Client: What chemical problem does this site pose? The target is subunit O of NAD(P)H-quinone oxidoreductase from Synechococcus sp., and the binder is an antibody Fv.

Target: MAIKRGTLVRAIREKLQGSLEAQASDPLIPNYVFETPGEVVDIKDDYLQIKFGAVPTPPIWLRADQVEEIAS

Starting binder: VH: QVQLVESGGGVVRPGRSLRLSCAASGFTVSDHGMNWVRQAPGKGLEWVAYIRSSGSSIYYRDSVKGRFTISRDDSKNTLYLQMNSLRTEDTAVYYCARVTPYVLNIYGLALAMGVWGLGTTVTVSS VL: DIVMTQSPLSLSVTPGEPASISCRSSQSVENDYGSPWLDWYLQKPGHSPQLLIYLASYRFSGVPDRFSGSGSGTEYTLKISRVEAEDVGVYYCMQSREFPYTFGQGTKLEIK

Structure prediction before any mutation:
Amino acid sequence: MAIKRGTLVRAIREKLQGSLEAQASDPLIPNYVFETPGEVVDIKDDYLQIKFGAVPTPPIWLRADQVEEIAS
Amino acid sequence: QVQLVESGGGVVRPGRSLRLSCAASGFTVSDHGMNWVRQAPGKGLEWVAYIRSSGSSIYYRDSVKGRFTISRDDSKNTLYLQMNSLRTEDTAVYYCARVTPYVLNIYGLALAMGVWGLGTTVTVSS
Amino acid sequence: DIVMTQSPLSLSVTPGEPASISCRSSQSVENDYGSPWLDWYLQKPGHSPQLLIYLASYRFSGVPDRFSGSGSGTEYTLKISRVEAEDVGVYYCMQSREFPYTFGQGTKLEIK
């Protein structure tokens, strides 16, 4: 899968259930992460840094296998 | 228990080849990015090569491009470094190191070499 | 390539006294959102390198709290508040912001 900087992605709720990334979130991961597109702004090993443009929060880190690419 | 053990070092003449192995135990090698890092006698650490967990991205330091190949065999849970056309300046202890994620929170990720092998010595001399 | 420059290259410290090691990069090792891809490693005599500090300031598991890291952009510092005999070895900063990954030259710490 050719996810790169600039790719639009959406988190896959089922892939986050019970994961280290979901457990690190306190409180629970907010719904906009699953419901709105995020832009990949950095990539390190298996992880993507994702910025959700409509929200003033910092970008978040998710594994590449926890997201799906959104057609542009 | 997580462990990395390198082997395959030795003494060879310039122009010859060696293949280093890095046997992983306690984790699956293909779940992590992996690095080779070397250290010439009396010198500092020098990054050599990286392979992403998926195997889709591989990077080398310029001085070894075209001569060294990083790879792995998932059935043997082993990382390799094939070193061709060896030069005296390749003389070093070679370490393999695992890129380990440290998830601080959803905003904070570190990816650092938290697990290192014991090293294997390569000597290239005429 | 990002060049990492450490100072001092050698440091001789009386036990119980502080030590400070500087690491300067030729360009920022932070990504666009402030993640500082700067780690510190210690290589004790006769041993493999070991991780001390990641993301410039976070101690790795088991690292005593007398070790602390700080910095931003191109300038980073490792401090040891009270040096002990077990702290001898060579300290390296490393950037993983971009390939090729690069280390500083190392700082050898000795007990005076």

Consultant: The site sets acidic side chains beside aromatic and aliphatic ones, so a binder must cover greasy surface while giving nearby charges polar partners. All structures and outcomes here are computed, not measured. H: and L: mark the binder's heavy and light chains, target residues have no prefix, and numbering is sequential along each chain. Each mutant builds on, and is compared with, the best design so far, called the reference.

Client: Is H:V103R predicted to make this antibody a weaker binder?

Consultant: No, a slightly stronger one is predicted, and it becomes the reference. Valine at this CDR-H3 position rests against Y47. Arginine instead reaches E21, A24 and W61, forming a salt bridge with E21 and a hydrogen bond to the W61 backbone. Its length and charge plausibly suit this mixed patch.

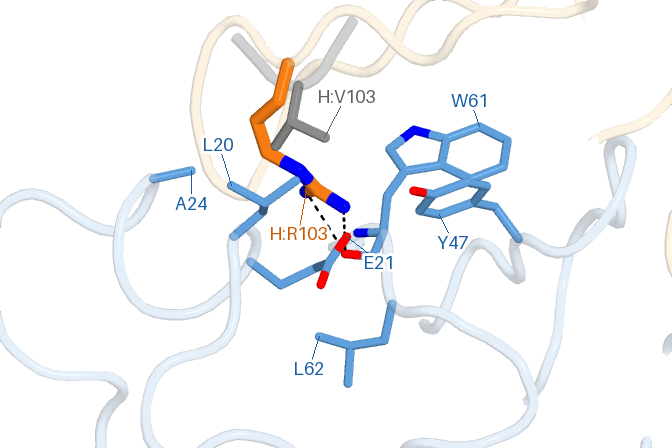
H:V103R near E21, Y47 and W61, with the old side chain gray, the new one orange and target residues blue. The close-ups each come from a single predicted structure, whose polar contacts are dashed; a bond that most other predictions lack is treated as absent in the text.

Client: I'm planning H:R52S, H:R103F and L:N31D. What happens to binding?

Consultant: Predicted binding stays put, as does the reference. Phenylalanine trades arginine's polar bonds for wider packing that includes L20 and Y47. The other mutations give up hydrogen bonds to D42, Q49 and the D45 backbone, while H:S54 picks up D46. Gains and losses may cancel.

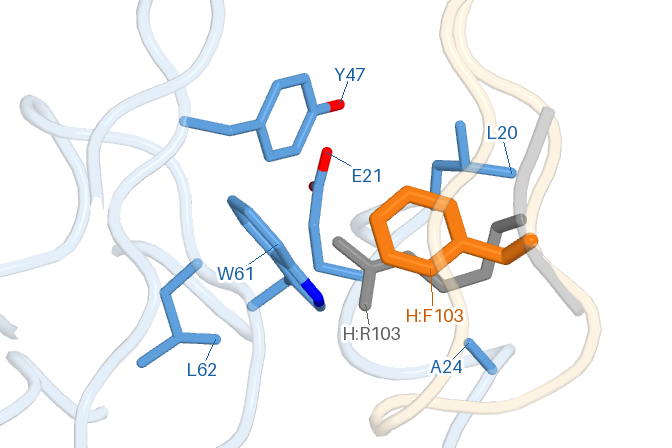
H:R103F among L20, E21, A24, Y47 and W61.

Client: Characterise the effect of L:S96W on binding.

Consultant: Unfavourable: modelled binding suffers, so serine stays. This CDR-L3 position keeps its backbone hydrogen bond to K44 but loses the side-chain one. The salt bridge between H:R103 and E21 also disappears, suggesting that the bulky indole shifts the wider interface.

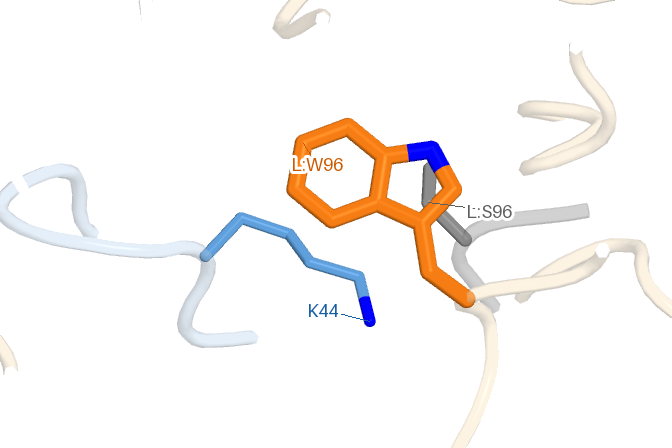
L:S96W beside K44.

Client: In the model, do H:I106F, H:L109I and L:Y33I tighten or loosen the complex?

Consultant: They probably loosen the modelled complex, and are dropped. Phenylalanine touches more nonpolar surface, but the backbone pairing of H:I106 with W61 is lost, which may be the cost. H:I109 still meets Y47 and W61, and L:I33 still meets V41 and P59.

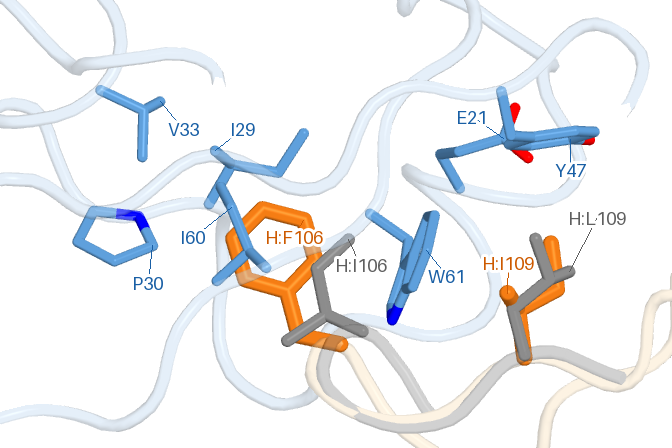
H:I106F and H:L109I near I29, Y47, I60 and W61.

Client: Is weaker binding predicted with H:P101S, H:R103F, H:L104G and H:Y107F?

Consultant: Yes, far weaker binding is predicted, so the reference stands. There, H:P101 lies against Y47 and H:Y107 against P58 and I60. The mutant cannot be placed reliably, so contacts offer no explanation. Removing proline while adding glycine might make CDR-H3 too flexible.

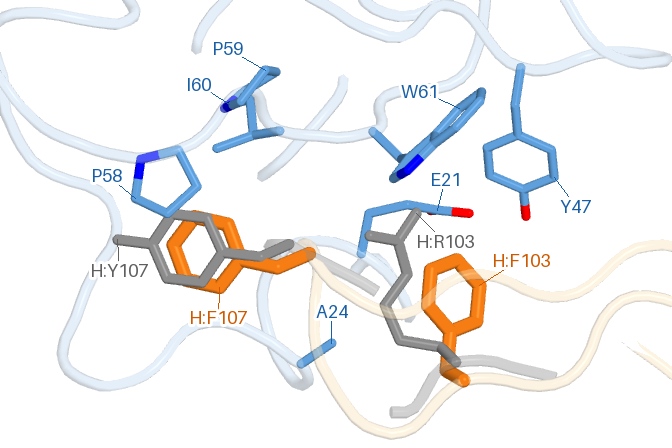
H:R103F and H:Y107F with Y47, P58, I60 and W61.

Client: Is combining H:R52H, H:R103Y and H:N105M deleterious?

Consultant: Yes, severely so in the prediction, and none is kept. The arginines being replaced bond to D45, E21 and W61, whereas H:N105 only grazes A24. No trustworthy bound arrangement emerges, and the blame cannot be divided.

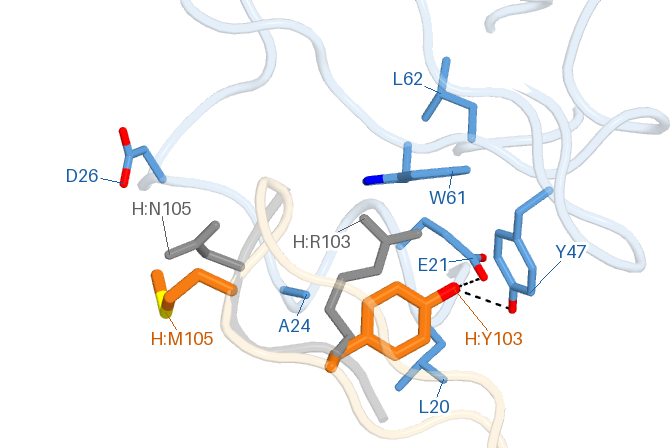
H:R103Y and H:N105M with E21, A24, D26 and W61.

Client: Are H:S53R, H:R103A, H:L109I and L:S96V expected to make a weaker binder?

Consultant: Yes, a weaker one is predicted, so the reference holds. Alanine touches only L20, giving up E21 and W61, and valine loses the hydrogen bonding to K44. In CDR-H2, H:R53 swaps a hydrogen bond to D46 for a salt bridge with D65, but approaches the positive R63. Any of these could contribute.

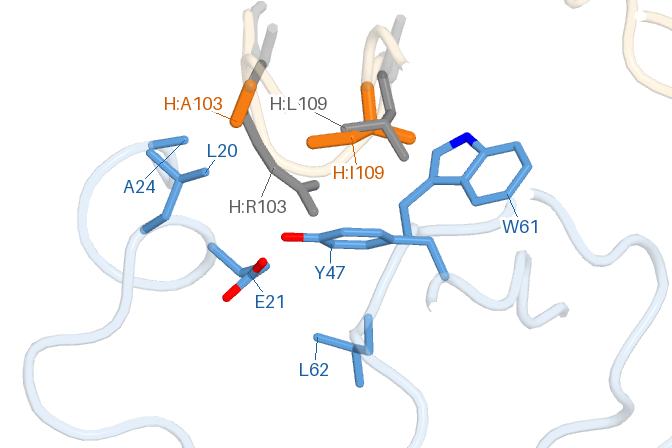
H:R103A and H:L109I near L20, E21, Y47 and W61.

Client: Suppose I introduce H:R52W, H:Y107E, H:L109E and L:W37Q. What happens?

Consultant: Predicted binding falls sharply, and the set is discarded. In the reference, H:Y107, H:L109 and L:W37 together cover P58, I60, Y47, W61 and K44. The mutant's placement is too uncertain to interpret, but burying carboxylates against largely nonpolar surface would likely be costly.

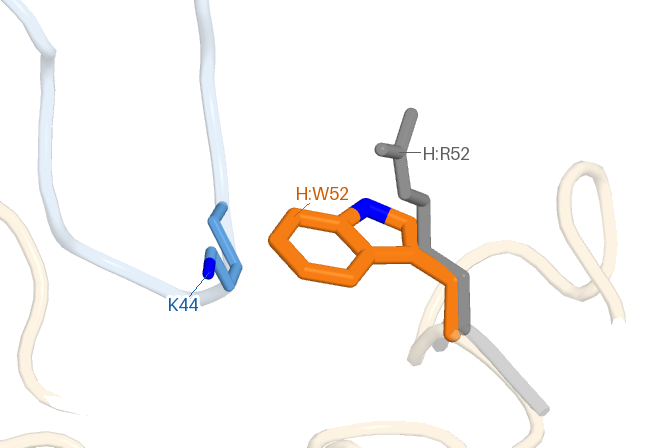
H:R52W near K44, with the old binder laid onto the new pose.

Client: How would you characterise H:S53Y, H:P101V, L:N31T and L:W37L?

Consultant: Very unfavourable: computed binding suffers greatly, and the reference remains. The original serine bonds to D46 and the asparagine to D42 and Q49, while proline meets Y47 and tryptophan meets K44 and W61. Without a dependable mutant structure, the cause stays open.

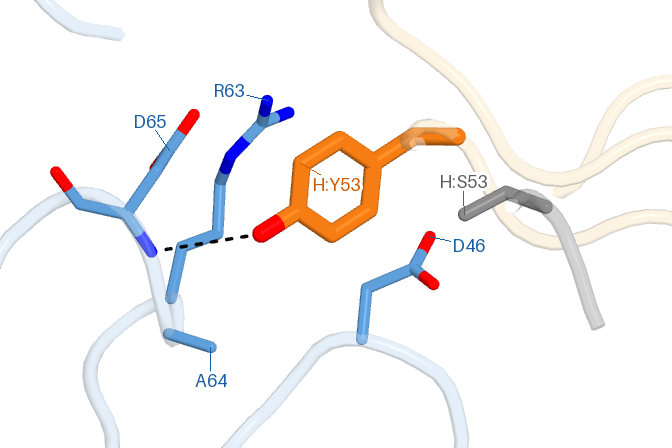
H:S53Y near D46, R63 and D65.

Client: Do H:P101L, H:R103L, H:L109I and H:L111N tighten or loosen the modelled complex?

Consultant: Neither; it is predicted to be about as tight, and the reference is unchanged. The new residues at H:101, H:103 and H:109 all contact Y47. That nonpolar cover may offset losing the E21 salt bridge and the retreat of H:111 from D45 and Y47.

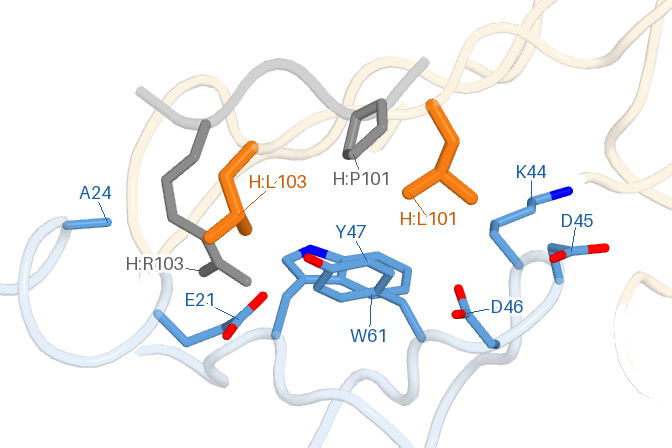
H:R103L and H:P101L near E21, D45 and Y47.

Client: Is a mutant with H:H32S, H:R52S, H:R103F and H:Y107F expected to bind less well?

Consultant: No, comparable binding is expected, though it is not adopted. H:F107 still covers P58 and I60, suggesting that the hydroxyl is dispensable. H:F103 again spreads from L20 to W61, and H:S54 bonds to D46 as H:52 lets go of the D45 backbone.

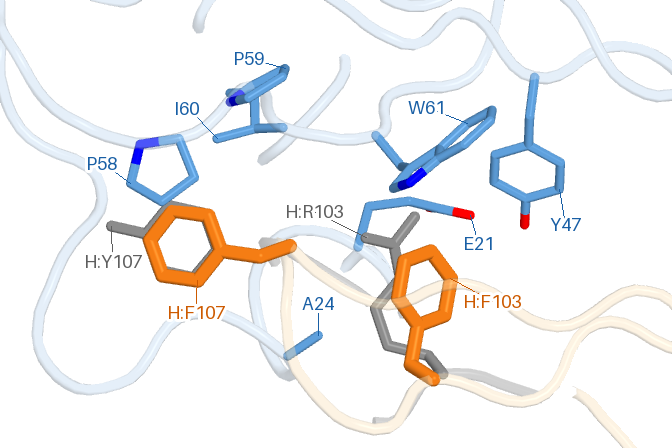
H:R103F and H:Y107F near E21, Y47, P58 and I60.

Client: Are H:H32Y, H:G33S, H:G108I and L:S35Q deleterious together?

Consultant: No, they are predicted to be advantageous, and all enter the reference. In CDR-H1, H:S33 offers D45 a hydrogen bond where glycine made little contact. In CDR-L1, glutamine reaches W61 to pack and hydrogen-bond, where serine only skimmed it. H:Y32 has no stable contact and H:I108 merely brushes W61, but this mutant alone cannot assign credit.

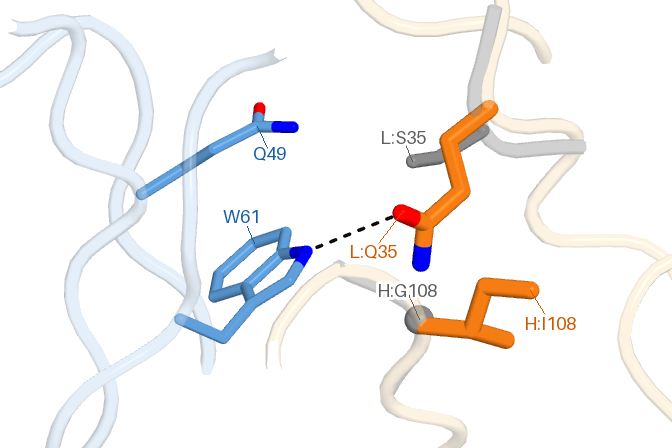
L:S35Q and H:G108I beside Q49 and W61.

Client: Are H:S53H, H:L111M, L:N31Y and L:Y33W predicted to weaken the binder?

Consultant: Yes, it is predicted to be weaker, so they are left out. L:Y31 lies against R5 and D42 without asparagine's hydrogen bonds to D42 and Q49. The other replacements keep their partners, yet H:P101 leaves Y47 and H:R103 packs less. Larger CDR-L1 rings may nudge the binder out of register.

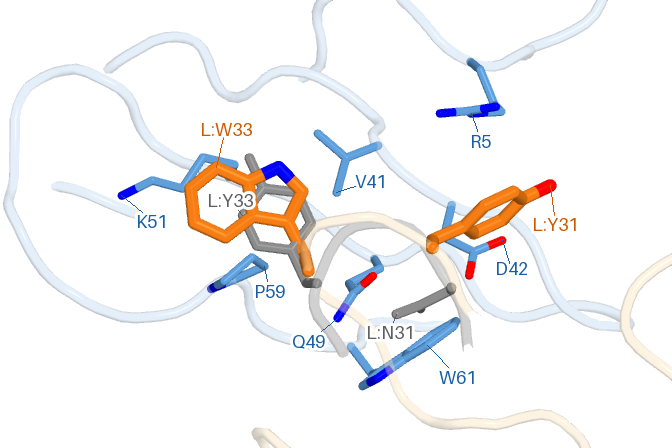
L:Y33W and L:N31Y near R5, V41, D42, Q49 and P59.

Client: I'm considering H:S33N, H:Y50K and H:R103N. What does binding do?

Consultant: It decreases in the model, and the reference stays. H:K50 turns a hydrogen bond with D45 into a salt bridge, but H:N33 loses serine's bond to that aspartate. H:N103 has no lasting contact, perhaps being too short and polar to span E21, A24 and W61.

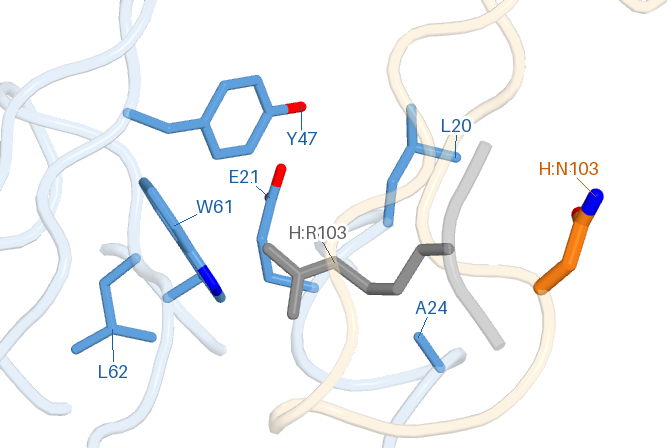
H:R103N with E21, A24 and W61.

Client: Characterise the reversal L:Q35S.

Consultant: Neutral: predicted binding is essentially unaltered, and glutamine stays. Serine gives up the packing and hydrogen bond with W61, while K44 exchanges a bond with L:Y101 for one with L:S96. The earlier gain therefore probably owes more to the accompanying heavy-chain mutations.

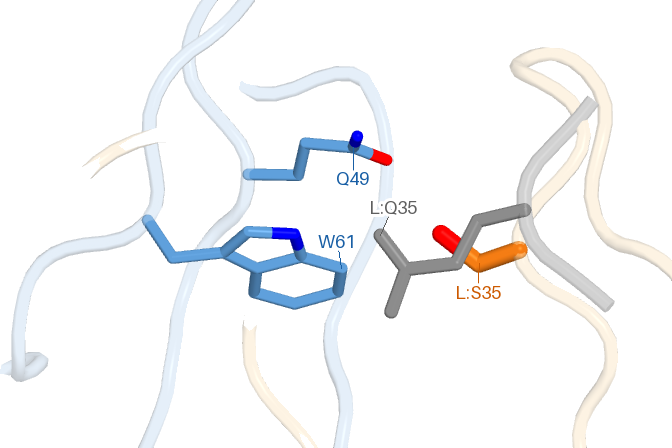
L:Q35S beside Q49 and W61.

Client: In the model, do H:T100D, H:P101K, H:R103F and L:F60A tighten or loosen the complex?

Consultant: Neither appreciably in the prediction, so the reference carries on. H:100 and L:60 have no persistent target contact before or after. Lysine preserves proline's contact with Y47, though close to the like charge of R63, and phenylalanine's broader packing again seems to make up for arginine's polar bonds.

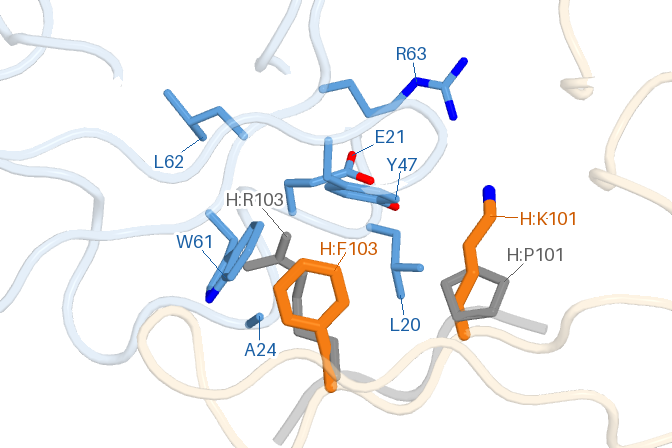
H:R103F and H:P101K near E21, Y47, W61 and R63.

Client: Would poorer binding be expected with H:V99R, H:R103Y and L:Q35I?

Consultant: No, better binding is expected, and this becomes the reference. H:V99 hardly reaches D45, whereas arginine forms a salt bridge there as H:S33 gives up its hydrogen bond. H:Y103 hydrogen-bonds to E21, keeps the bond to the W61 backbone and adds packing against Y47, while L:I35 keeps only the packing on W61. Pairing D45's charge and supplying a polar-tipped ring both seem helpful, though neither is isolated.

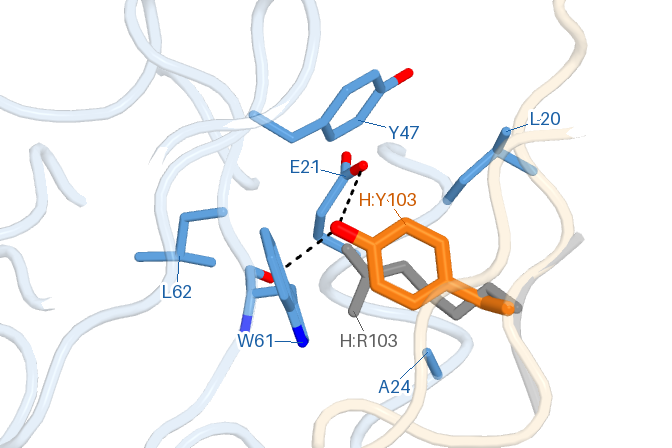
H:R103Y among E21, A24, Y47 and W61.

Client: Which design is best overall?

Consultant: That one, carrying H:H32Y, H:G33S, H:V99R, H:V103Y, H:G108I and L:S35I. It is predicted to bind far better than the start, with moderate confidence in its interface.

Final binder: VH: QVQLVESGGGVVRPGRSLRLSCAASGFTVSDYSMNWVRQAPGKGLEWVAYIRSSGSSIYYRDSVKGRFTISRDDSKNTLYLQMNSLRTEDTAVYYCARRTPYYLNIYILALAMGVWGLGTTVTVSS VL: DIVMTQSPLSLSVTPGEPASISCRSSQSVENDYGIPWLDWYLQKPGHSPQLLIYLASYRFSGVPDRFSGSGSGTEYTLKISRVEAEDVGVYYCMQSREFPYTFGQGTKLEIK

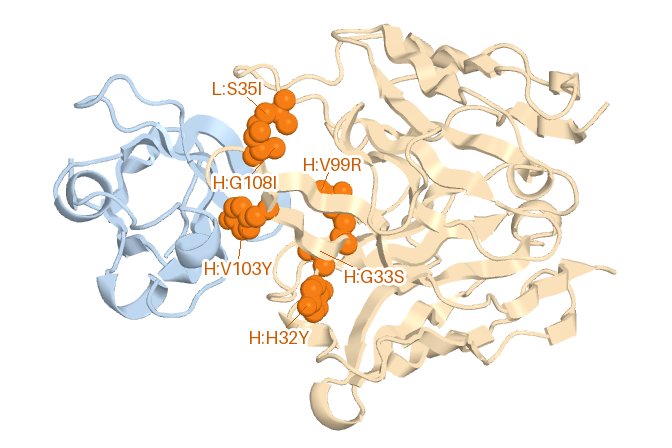
The final complex, with the target pale blue, the binder pale orange and side chains that differ from the start as orange spheres.

Client: So what does this target want from a binder?

Consultant: The predictions favour hydrogen-bond donors and positive charge around D45 and D46, supplied by H:Y50, H:R52, H:S53 and H:R99. They favour nonpolar cover over Y47, P58, I60 and W61 from H:P101, H:I106, H:Y107, H:L109, H:L111 and L:W37, with the H:I106 backbone paired to W61. At H:103, they prefer a side chain large enough to link E21 with the aromatic patch. Arginine, phenylalanine, leucine and tyrosine can all serve, though none guarantees the result when other positions change.

On the light chain, they favour compact polar residues at L:31 and L:96, facing D42, Q49 and K44. They argue against bulky rings at those positions and probably at H:106, short side chains at H:103, acids on the nonpolar patch, and replacing L:W37. Apart from L:S96W, those warnings come from combined mutations and remain inferences.